# Reviewing a nanobody against the helical face of a thiamine-binding domain protein

The surface at issue is a helical face with loops along its edges. It belongs to a thiamine-binding protein domain-containing protein from Aerococcaceae, and the chain shown may be one domain of it. The face mixes small and greasy side chains with many charged ones, so a binder has to satisfy both. The binder is a nanobody (VHH). Every structure and every binding outcome described here is a computational prediction, not a laboratory measurement.

Target sequence: MSRGSIAFQVLPLYTEEKRSLAAIDRAIAHIQAQQDIHMSVGAFETTLEGEFARLMQVLEEAVVIAGENGEDIFVNVKLRYHKEGEMLTSEDKLAKYRS

Starting nanobody: QVQLVESGGGLVQAGGSLRLSCAVSGRTSGVYRMGWFRQAPGKEREFVAGIFLIRDSTYVADSAKGRFTISRDNAKNSVYLQMDSLKPEDTALYYCAAYTLDTDEDDSGVTFDIYWGQGTQVTVSS

Folding the sequences together gives this model.
């Protein structure tokens, strides 16, 4: 299956600080409840790693729940995508350079 | 605050089908995601399927993909697991889970909880 990583940041617009933090916290709580992805939460952004289609589903869900109470949500997203079935492994790439 | 009652388990021959139901009651307005888990004797509890209720998006674990389908009936406050092409390896106690997120009225915090049912036994004979 295709693999990927997503780094994203939820930025509620035109919203009071408390409400902005609550929206962000809902997104983080939802992501932390997922058992099939690797995640880390930083001061700046949240990163997800796993099967690409699943990550996109989780991202969409996180955005929806962040704005559930009517918040206007801006999201910065960086994506990395690999079609796993056609990718050389790190060991395969390194073996090329050892000869 | 949220009560879950599973039903629909039983004994079935390999290749057969069962439909599990999970009735949700209590403070249901905060429930945003439902899931099914299972635990076979001597094994860890494992995720089977989930549904994100806000958008009705679903996810099924690889072991059940193509055989199991999760769905809901909002009018009945119920979530279902349709299990087809059952295998002896599917024998387990099946649990329903409900996920809640509650934002404090003053937006000062978010509380996350998971509620579990008592489970319903599924036994698949060879």
């Amino acid at each position: 299956m295709s693999r990927g990583s997503i780094a994203f940041q939820v930025l509620p617009l035109y919203t009071e600080e408390k409400r902005s933090l609550a929206a962000i916290d809902r997104a983080i709580a939802h992501i932390q409840a997922q058992q099939d992805i690797h995640m880390s939460v930083g001061a700046f952004e949240t990163t997800l790693e796993g099967e690409f289609a699943r990550l996109m589903q989780v991202l969409e869900e996180a955005v929806v729940i962040a704005g559930e109470n009517g918040e206007d949500i801006f999201v910065n997203v960086k994506l990395r995508y690999h079609k796993e079935g056609e990718m050389l492994t790190s060991e395969d790439k390194l073996a090329k350079y050892r000869s | 605050q949220v009560q879950l009652v599973e039903s629909g388990g039983g004994l079935v021959q390999a290749g057969g089908s069962l439909r599990l139901s999970c009735a949700v009651s209590g403070r249901t307005s905060g429930v945003y995601r439902m899931g099914w888990f299972r635990q076979a004797p001597g094994k860890e509890r494992e995720f089977v399927a989930g549904i994100f209720l806000i958008r009705d998006s679903t996810y099924v674990a690889d072991s059940a993909k193509g055989r199991f389908t999760i769905s809901r009936d909002n009018a009945k406050n119920s979530v279902y697991l349709q299990m087809d092409s059952l295998k002896p390896e599917d024998t387990a106690l099946y649990y329903c889970a409900a996920y809640t997120l509650d934002t404090d009225e003053d937006d000062s915090g978010v509380t996350f909880d998971i509620y579990w049912g008592q489970g319903t036994q599924v036994t698949v004979s060879s």

Residues are numbered sequentially along each chain as shown, not by an antibody scheme.

In the starting model, CDR3 lies along one stretch of target helix: Asp107 sits by Lys18 and Arg19, Val110 by Ala22, Asp25 and Arg26, and Phe112 by Ala29 and Ala33. Leu101 touches the target's Arg26 and Ile65, and Thr103 hydrogen-bonds to Arg26. CDR2 covers a second region around the target's Glu60, Glu61, Val64 and Ile65, while CDR1 reaches His30 and Gln34. The binder's Tyr59 sits near the target's Asp36 and Arg54.

## Round 1: p.Leu101Val

Leu101, in CDR3, rests against the target's Arg26 and Ile65. The substitution keeps the residue greasy but makes it smaller. The variant ranks far worse than the starting design, which remains the best design so far. The model no longer places the binder with confidence, so no new contacts can be read. A likely reason is that valine is too short to fill the space leucine occupies.

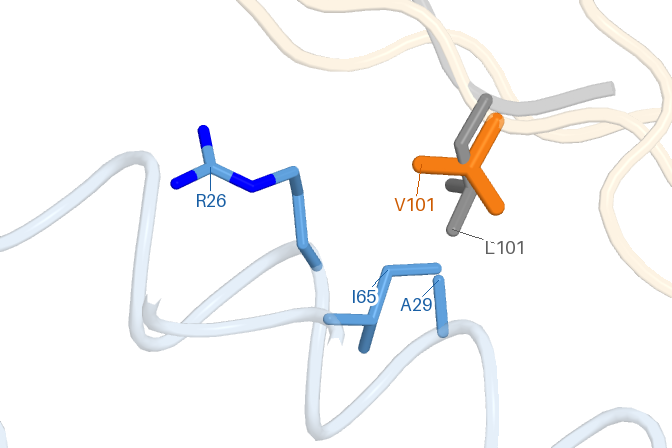
Close-up of p.Leu101Val, with the old side chain in gray, the new one in orange, and the target's Arg26, Ala29 and Ile65 in blue. Here and below, any dashes link polar atoms that lie close in one sampled model; the discussion ignores those that don't recur across predictions.

## Round 2: p.Tyr32Leu + p.Phe52Gln

Tyr32, in CDR1, hydrogen-bonds to the target's His30 and lies against His30 and Ile65. Phe52, in CDR2, covers His30, Glu61 and Val64. Together the substitutions remove two aromatic rings that share a neighbor in His30. Predicted affinity falls sharply, and the best design so far is unchanged. The binding pose becomes uncertain. Losing aromatic surface over His30 probably contributes, but the pair cannot be separated.

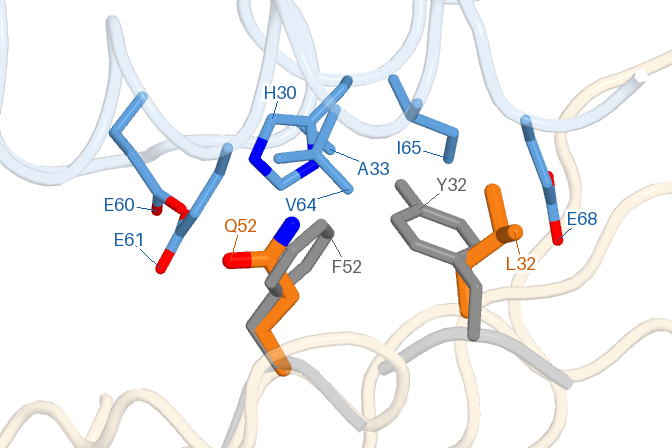
Close-up of p.Tyr32Leu and p.Phe52Gln laid onto the earlier design's pose, with the target's His30, Glu61, Val64 and Ile65 among the residues drawn.

## Round 3: p.Val110Ile

Val110, in CDR3, nestles against the target's Ala22, Asp25 and Arg26. Isoleucine is equally greasy and only slightly larger. Even so, this version is predicted to bind much more weakly, and the starting design stays in front. No reliable arrangement emerges from the model. The extra bulk may not fit in this close contact, though no new contacts are available to confirm that.

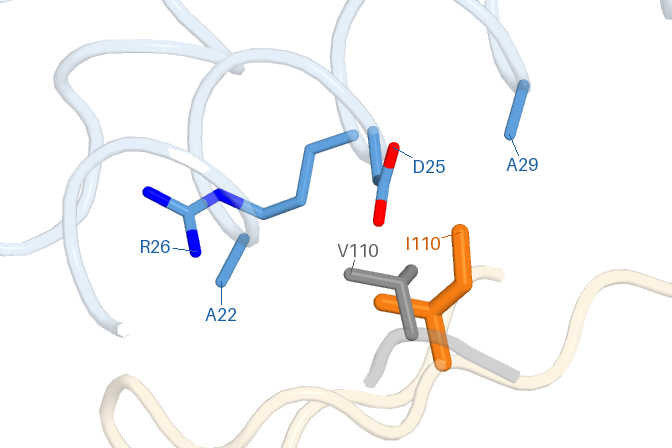
Close-up of p.Val110Ile beside the target's Ala22, Asp25, Arg26 and Ala29.

## Round 4: p.Tyr59Glu + p.Leu101Val

Tyr59, in CDR2, hydrogen-bonds to the target's Asp36 and lies against Asp36 and Arg54. Leu101 again starts out against Arg26 and Ile65. The double variant ranks far worse, so the best design so far does not change, and the variant's pose cannot be trusted. Glutamate would bring a negative charge near Asp36, a plausible handicap. But p.Leu101Val does comparable harm alone in round 1, so this round says little about position 59.

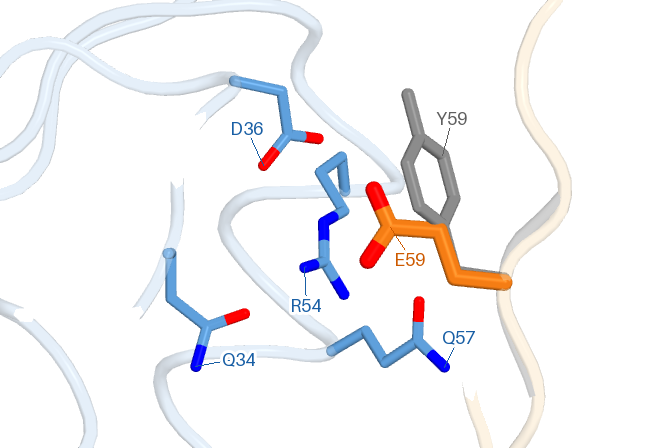
Close-up of p.Tyr59Glu laid onto the earlier design's pose, with the target's Gln34, Asp36, Arg54 and Gln57.

## Round 5: p.Phe52Asn + p.Ser57Gly

Both positions are in CDR2. Phe52 covers the target's His30, Glu61 and Val64, and Ser57 hydrogen-bonds to Glu61. Asparagine is small and polar; glycine has no side chain at all. Predicted affinity drops by a large margin, leaving the starting design ahead. The modelled placement is again unreliable. Replacing a large greasy ring with a small polar group is a likely part of the cause, but the share due to Ser57 is unknown.

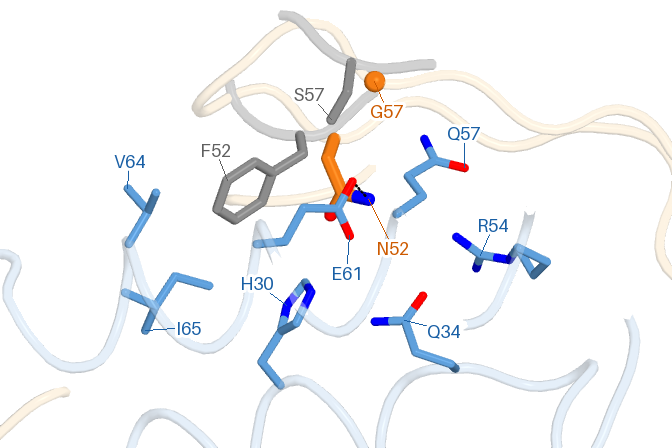
Close-up of p.Phe52Asn and p.Ser57Gly, with the target's His30, Gln57, Glu61, Val64 and Ile65 among the residues drawn.

## Round 6: p.Thr58Val + p.Asp107Pro

Thr58, in CDR2, uses its backbone to hydrogen-bond to the target's Gln57. Asp107, in CDR3, sits beside Lys18 and Arg19, where its negative charge suits two positive neighbors. The pair of substitutions ranks far worse, and the best design so far stands. No dependable contacts remain to compare. Proline removes the favorable charge, which may matter, but nothing isolates it from the change at position 58.

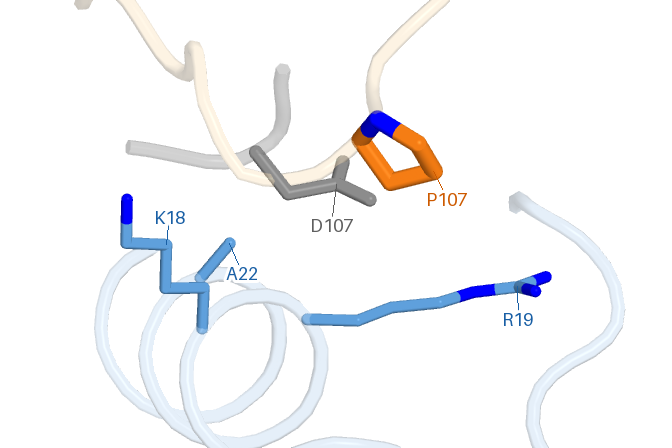
Close-up of p.Asp107Pro beside the target's Lys18, Arg19 and Ala22.

## Round 7: p.Arg55Lys + p.Ser57Asp

Arg55, in CDR2, forms a salt bridge with the target's Glu60 and also lies against Val64. Ser57 hydrogen-bonds to Glu61. Lysine keeps the positive charge at 55, while aspartate adds a negative one at 57. The result is predicted to bind far more weakly and is not carried forward. The model offers no confident placement. An acid facing Glu61 is a reasonable suspect, although the two changes are tested only together.

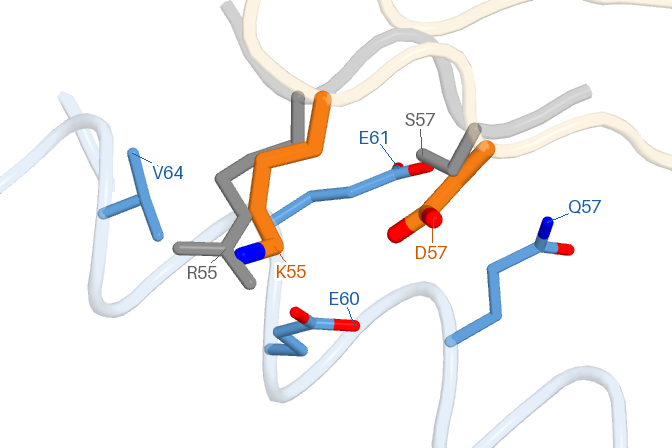
Close-up of p.Arg55Lys and p.Ser57Asp near the target's Gln57, Glu60, Glu61 and Val64.

## Round 8: p.Tyr32Asn + p.Ser57Lys

Tyr32 hydrogen-bonds to the target's His30 and lies against His30 and Ile65; Ser57 hydrogen-bonds to Glu61. Asparagine is polar but lacks a ring, and lysine brings a positive charge toward an acidic residue. This combination ranks far worse, so the starting design is kept. The pose is too uncertain to show whether lysine meets Glu61. The missing ring at 32 may be costly, but the blame cannot be divided.

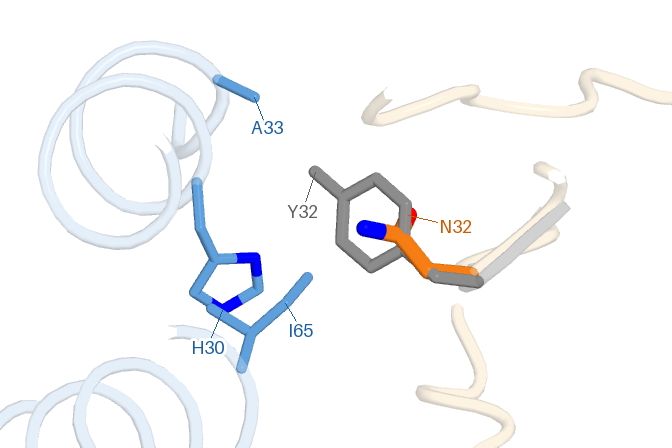
Close-up of p.Tyr32Asn laid onto the earlier design's pose, with the target's His30, Ala33 and Ile65.

## Round 9: p.Tyr32Phe

Here Tyr32 changes alone. It touches the target's His30 and Ile65 and hydrogen-bonds to His30; phenylalanine keeps the ring and drops only the hydroxyl. Predicted affinity falls by a wide margin, and the best design so far is still the starting one. The binder's position is not confidently modelled. The likely inference is that this site needs some polarity as well as a ring.

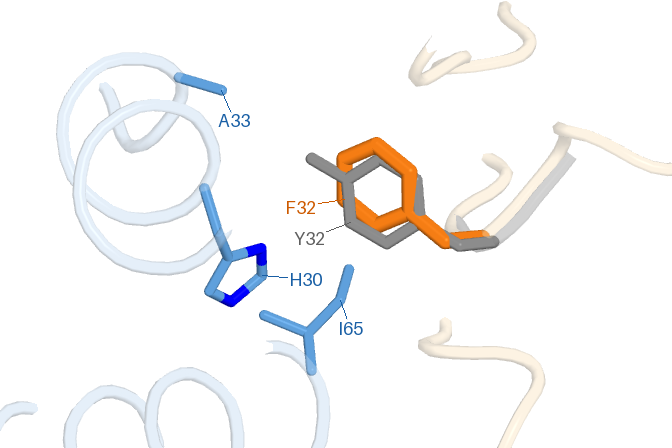
Close-up of p.Tyr32Phe laid onto the earlier design's pose, with the target's His30, Ala33 and Ile65.

## Round 10: p.Phe112Arg

Phe112, in CDR3, lies against the target's Ala29 and Ala33. Arginine replaces its greasy ring with a long, charged chain. The variant ranks far worse and is set aside, with no trustworthy pose to inspect. Two alanines offer nothing to pair with a positive charge, which probably explains much of the loss.

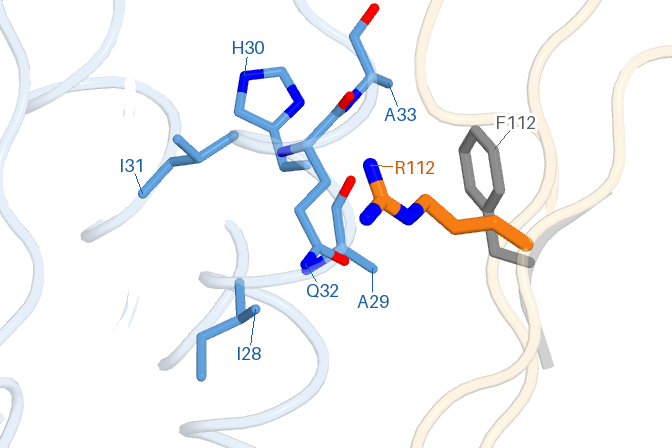
Close-up of p.Phe112Arg laid onto the earlier design's pose, with the target's Ala29, His30 and Ala33 among the residues drawn.

## Round 11: p.Arg55Asp

Arg55 pairs with the target's Glu60 and lies against Val64. Aspartate is shorter and reverses the charge. This substitution alone is predicted to weaken binding greatly, so the starting design remains the reference. Its contacts cannot be read from the uncertain model. Placing a negative charge near Glu60 likely turns attraction into repulsion.

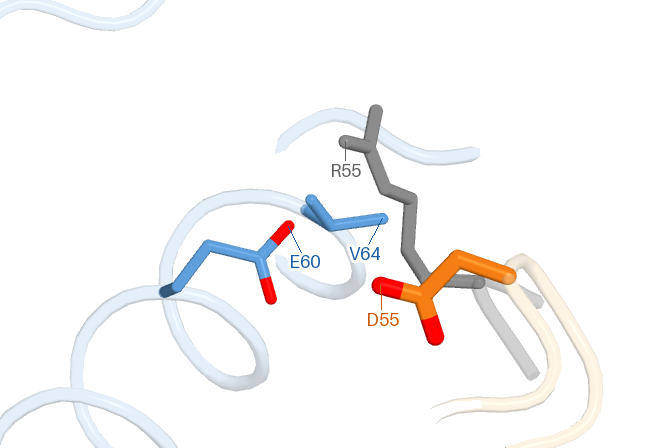
Close-up of p.Arg55Asp laid onto the earlier design's pose, beside the target's Glu60 and Val64.

## Round 12: p.Tyr32His

Tyr32, which hydrogen-bonds to the target's His30 and lies against His30 and Ile65, is now replaced by histidine, a smaller ring that is still polar. The variant ranks about level with the best design so far, which is retained. This time the new residue can be placed: His32 touches Ile65, but the contacts with His30 are gone. The lost hydrogen bond alone therefore does not explain the phenylalanine result; a ring with polar character may be what the site tolerates.

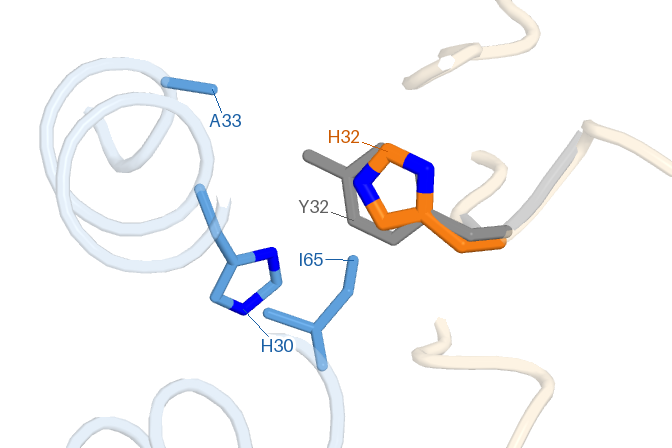
Close-up of p.Tyr32His near the target's His30, Ala33 and Ile65.

## Round 13: p.Leu101Asp

Leu101 touches the target's Arg26 and Ile65. Aspartate could in principle attract the arginine, but it gives up leucine's greasy surface. Predicted affinity falls heavily, and the best design so far holds its place. No confident contact with Arg26 appears. A charged group beside Ile65 is probably a poor exchange for a greasy one.

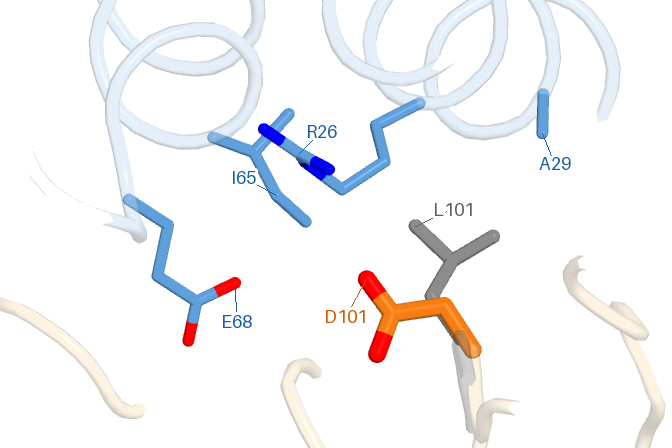
Close-up of p.Leu101Asp laid onto the earlier design's pose, with the target's Arg26, Ala29, Ile65 and Glu68.

## Round 14: p.Ile54Leu

Ile54, in CDR2, lies against the target's Val64 and Ile65. Leucine has the same size and similar greasiness but a different branching pattern. The variant ranks better and becomes the best design so far. Leu54 touches the same two residues, while the binder's Arg33 loses its hydrogen bond to Gln34. The contacts do not explain the gain; a better fit of leucine's shape is only a possibility.

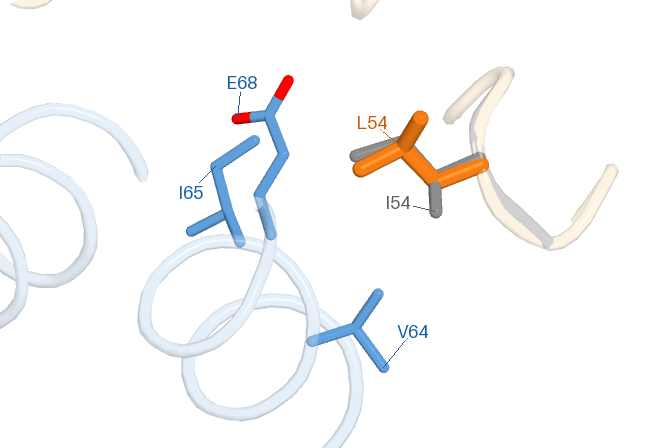
Close-up of p.Ile54Leu against the target's Val64, Ile65 and Glu68.

## Round 15: p.Phe52Arg

The Leu54 design is now the one being changed. Its Phe52 covers the target's His30, Glu61 and Val64. Arginine could offer a positive charge to Glu61, at the cost of the aromatic ring. The change ranks far worse and is dropped. The model gives no confident pose in which such a charge pairing could be seen. Loss of greasy surface over Val64 is the likelier influence.

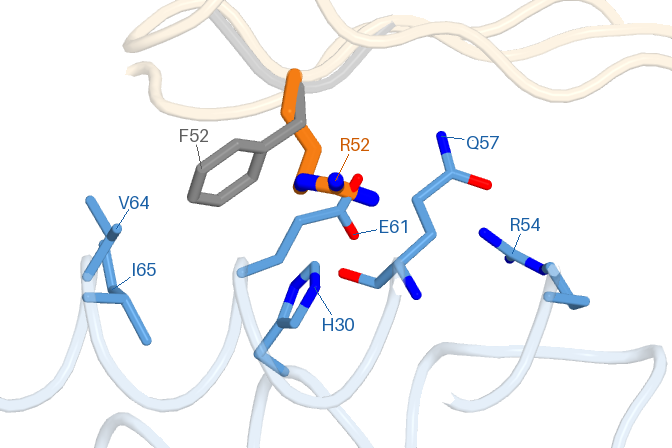
Close-up of p.Phe52Arg laid onto the earlier design's pose, with the target's His30, Glu61, Val64 and Ile65 among the residues drawn.

## Round 16: p.Ser57Gly + p.Val110Arg

In the Leu54 design, Ser57 hydrogen-bonds to the target's Glu61 and touches Gln57. Val110 sits against Ala22, Asp25 and Arg26. Glycine strips the first side chain away, and arginine puts a large charge at the second position. The pair is predicted to bind much more weakly, so the Leu54 design continues. The variant's pose is unresolved. Arginine's bulk, and its like charge near Arg26, may both hurt, but the two substitutions are not separated.

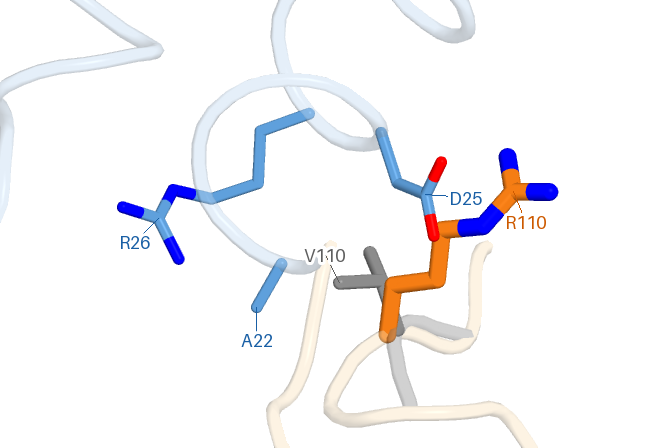
Close-up of p.Val110Arg laid onto the earlier design's pose, with the target's Ala22, Asp25 and Arg26.

## Round 17: p.Ser108Tyr

Ser108, in CDR3, makes no steady contact with the target. Its neighbor Asp107 lies beside Lys18 and Arg19. Tyrosine adds a large ring with a polar end. Predicted affinity rises, and this becomes the best design so far, now carrying Leu54 and Tyr108. The new ring rests on Lys18 and Arg19, while Asp107 loses its contact with both, and Arg33 regains its hydrogen bond to Gln34. Broad contact with the two long side chains probably helps.

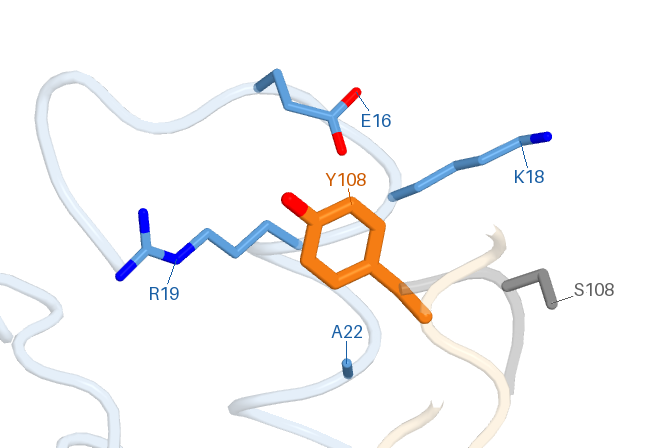
Close-up of p.Ser108Tyr beside the target's Glu16, Lys18, Arg19 and Ala22.

## Round 18: p.Arg33Tyr + p.Arg55Leu

Arg33, in CDR1, hydrogen-bonds to the target's Gln34 and to the backbone of Ala33, but its charge lies close to the like charge of Arg54. Arg55 holds its salt bridge with Glu60 and touches Val64. Both substitutions remove a positive charge. The double variant ranks better and replaces the best design so far. Tyr33 now lies against His30, and Leu55 against Glu60, Glu61 and Val64; Ser57 loses its touch on Gln57. Relief from Arg54 and a greasy partner for Val64 are plausible reasons, but the gain belongs to the pair.

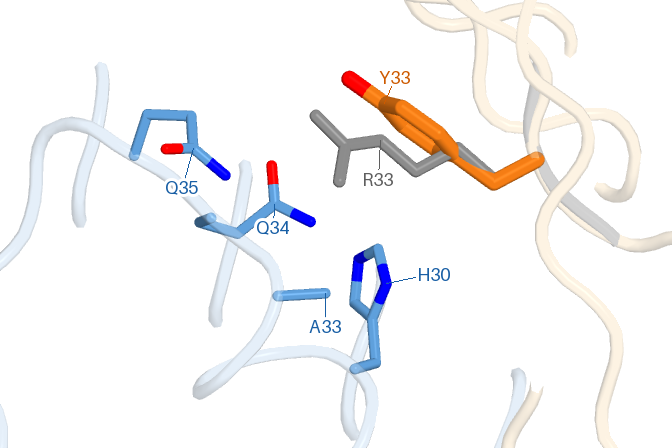
Close-up of p.Arg33Tyr near the target's His30, Ala33, Gln34 and Gln35.

## Round 19: p.Tyr99Asn + p.Tyr108Thr

Tyr99, in CDR3, lies against the target's Ala33, while Tyr108 spans Lys18 and Arg19. Both substitutions exchange a large ring for a small polar side chain. The variant ranks far worse, and the round 18 design is kept. Asn99 has only a faint contact with Ala33, Thr108 reaches Lys18 but not Arg19, and the binder's Phe47 loses its contact with Gln35. Reduced aromatic surface likely explains the decline, without showing which position matters more.

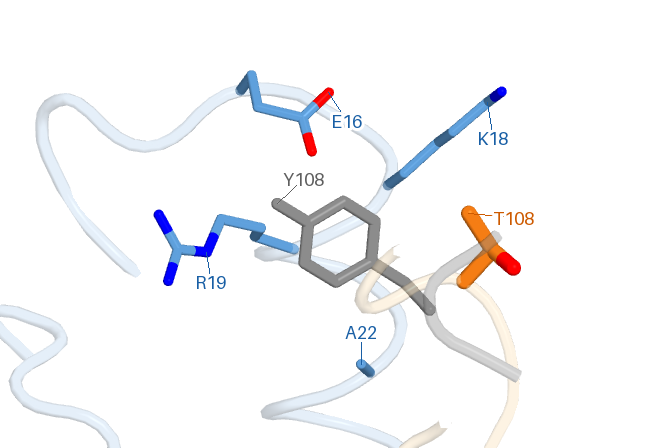
Close-up of p.Tyr108Thr beside the target's Glu16, Lys18, Arg19 and Ala22.

## The overall best design

The design from round 18 finishes first and ranks far better than the start. It carries p.Arg33Tyr + p.Ile54Leu + p.Arg55Leu + p.Ser108Tyr, and its interface is modelled with confidence.

Final nanobody: QVQLVESGGGLVQAGGSLRLSCAVSGRTSGVYYMGWFRQAPGKEREFVAGIFLLLDSTYVADSAKGRFTISRDNAKNSVYLQMDSLKPEDTALYYCAAYTLDTDEDDYGVTFDIYWGQGTQVTVSS

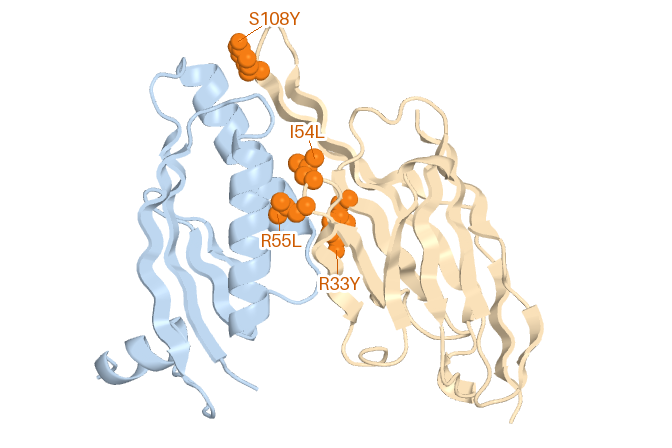
The whole final complex, with the target in pale blue, the binder in pale orange, and the side chains that differ from the start as orange spheres.

## What this target wants from a binder

The predictions favor a greasy, aromatic core with polar contacts around it. Over the target's His30, Glu61 and Val64, position 52 should stay phenylalanine: every polar replacement tried there ranks far worse, including arginine on its own. Position 54 favors leucine against Val64 and Ile65. Position 101 also favors leucine, since both shortening it and charging it are predicted to be costly.

Position 32 favors a ring with polar character. Tyrosine and histidine rank alike, whereas phenylalanine alone does badly; leucine and asparagine are tried only in combinations, which also rank far worse. Position 55 should avoid a negative charge near Glu60. Leucine is promising there, but its gain comes together with tyrosine at 33.

Along the CDR3 contact, the predictions favor keeping valine at 110, where even isoleucine fares badly, and a greasy ring at 112 rather than arginine. Tyrosine at 108 is favored over serine for covering Lys18 and Arg19. Keeping Tyr99 is prudent, although its loss is tested only alongside a change at 108.

Serine at 57 is also worth keeping, with the same caution: glycine, aspartate and lysine all appear only in failing pairs. Positions 58, 59 and 107 are never isolated, and Thr103 is never changed, so their modelled contacts are reasons for care rather than settled rules.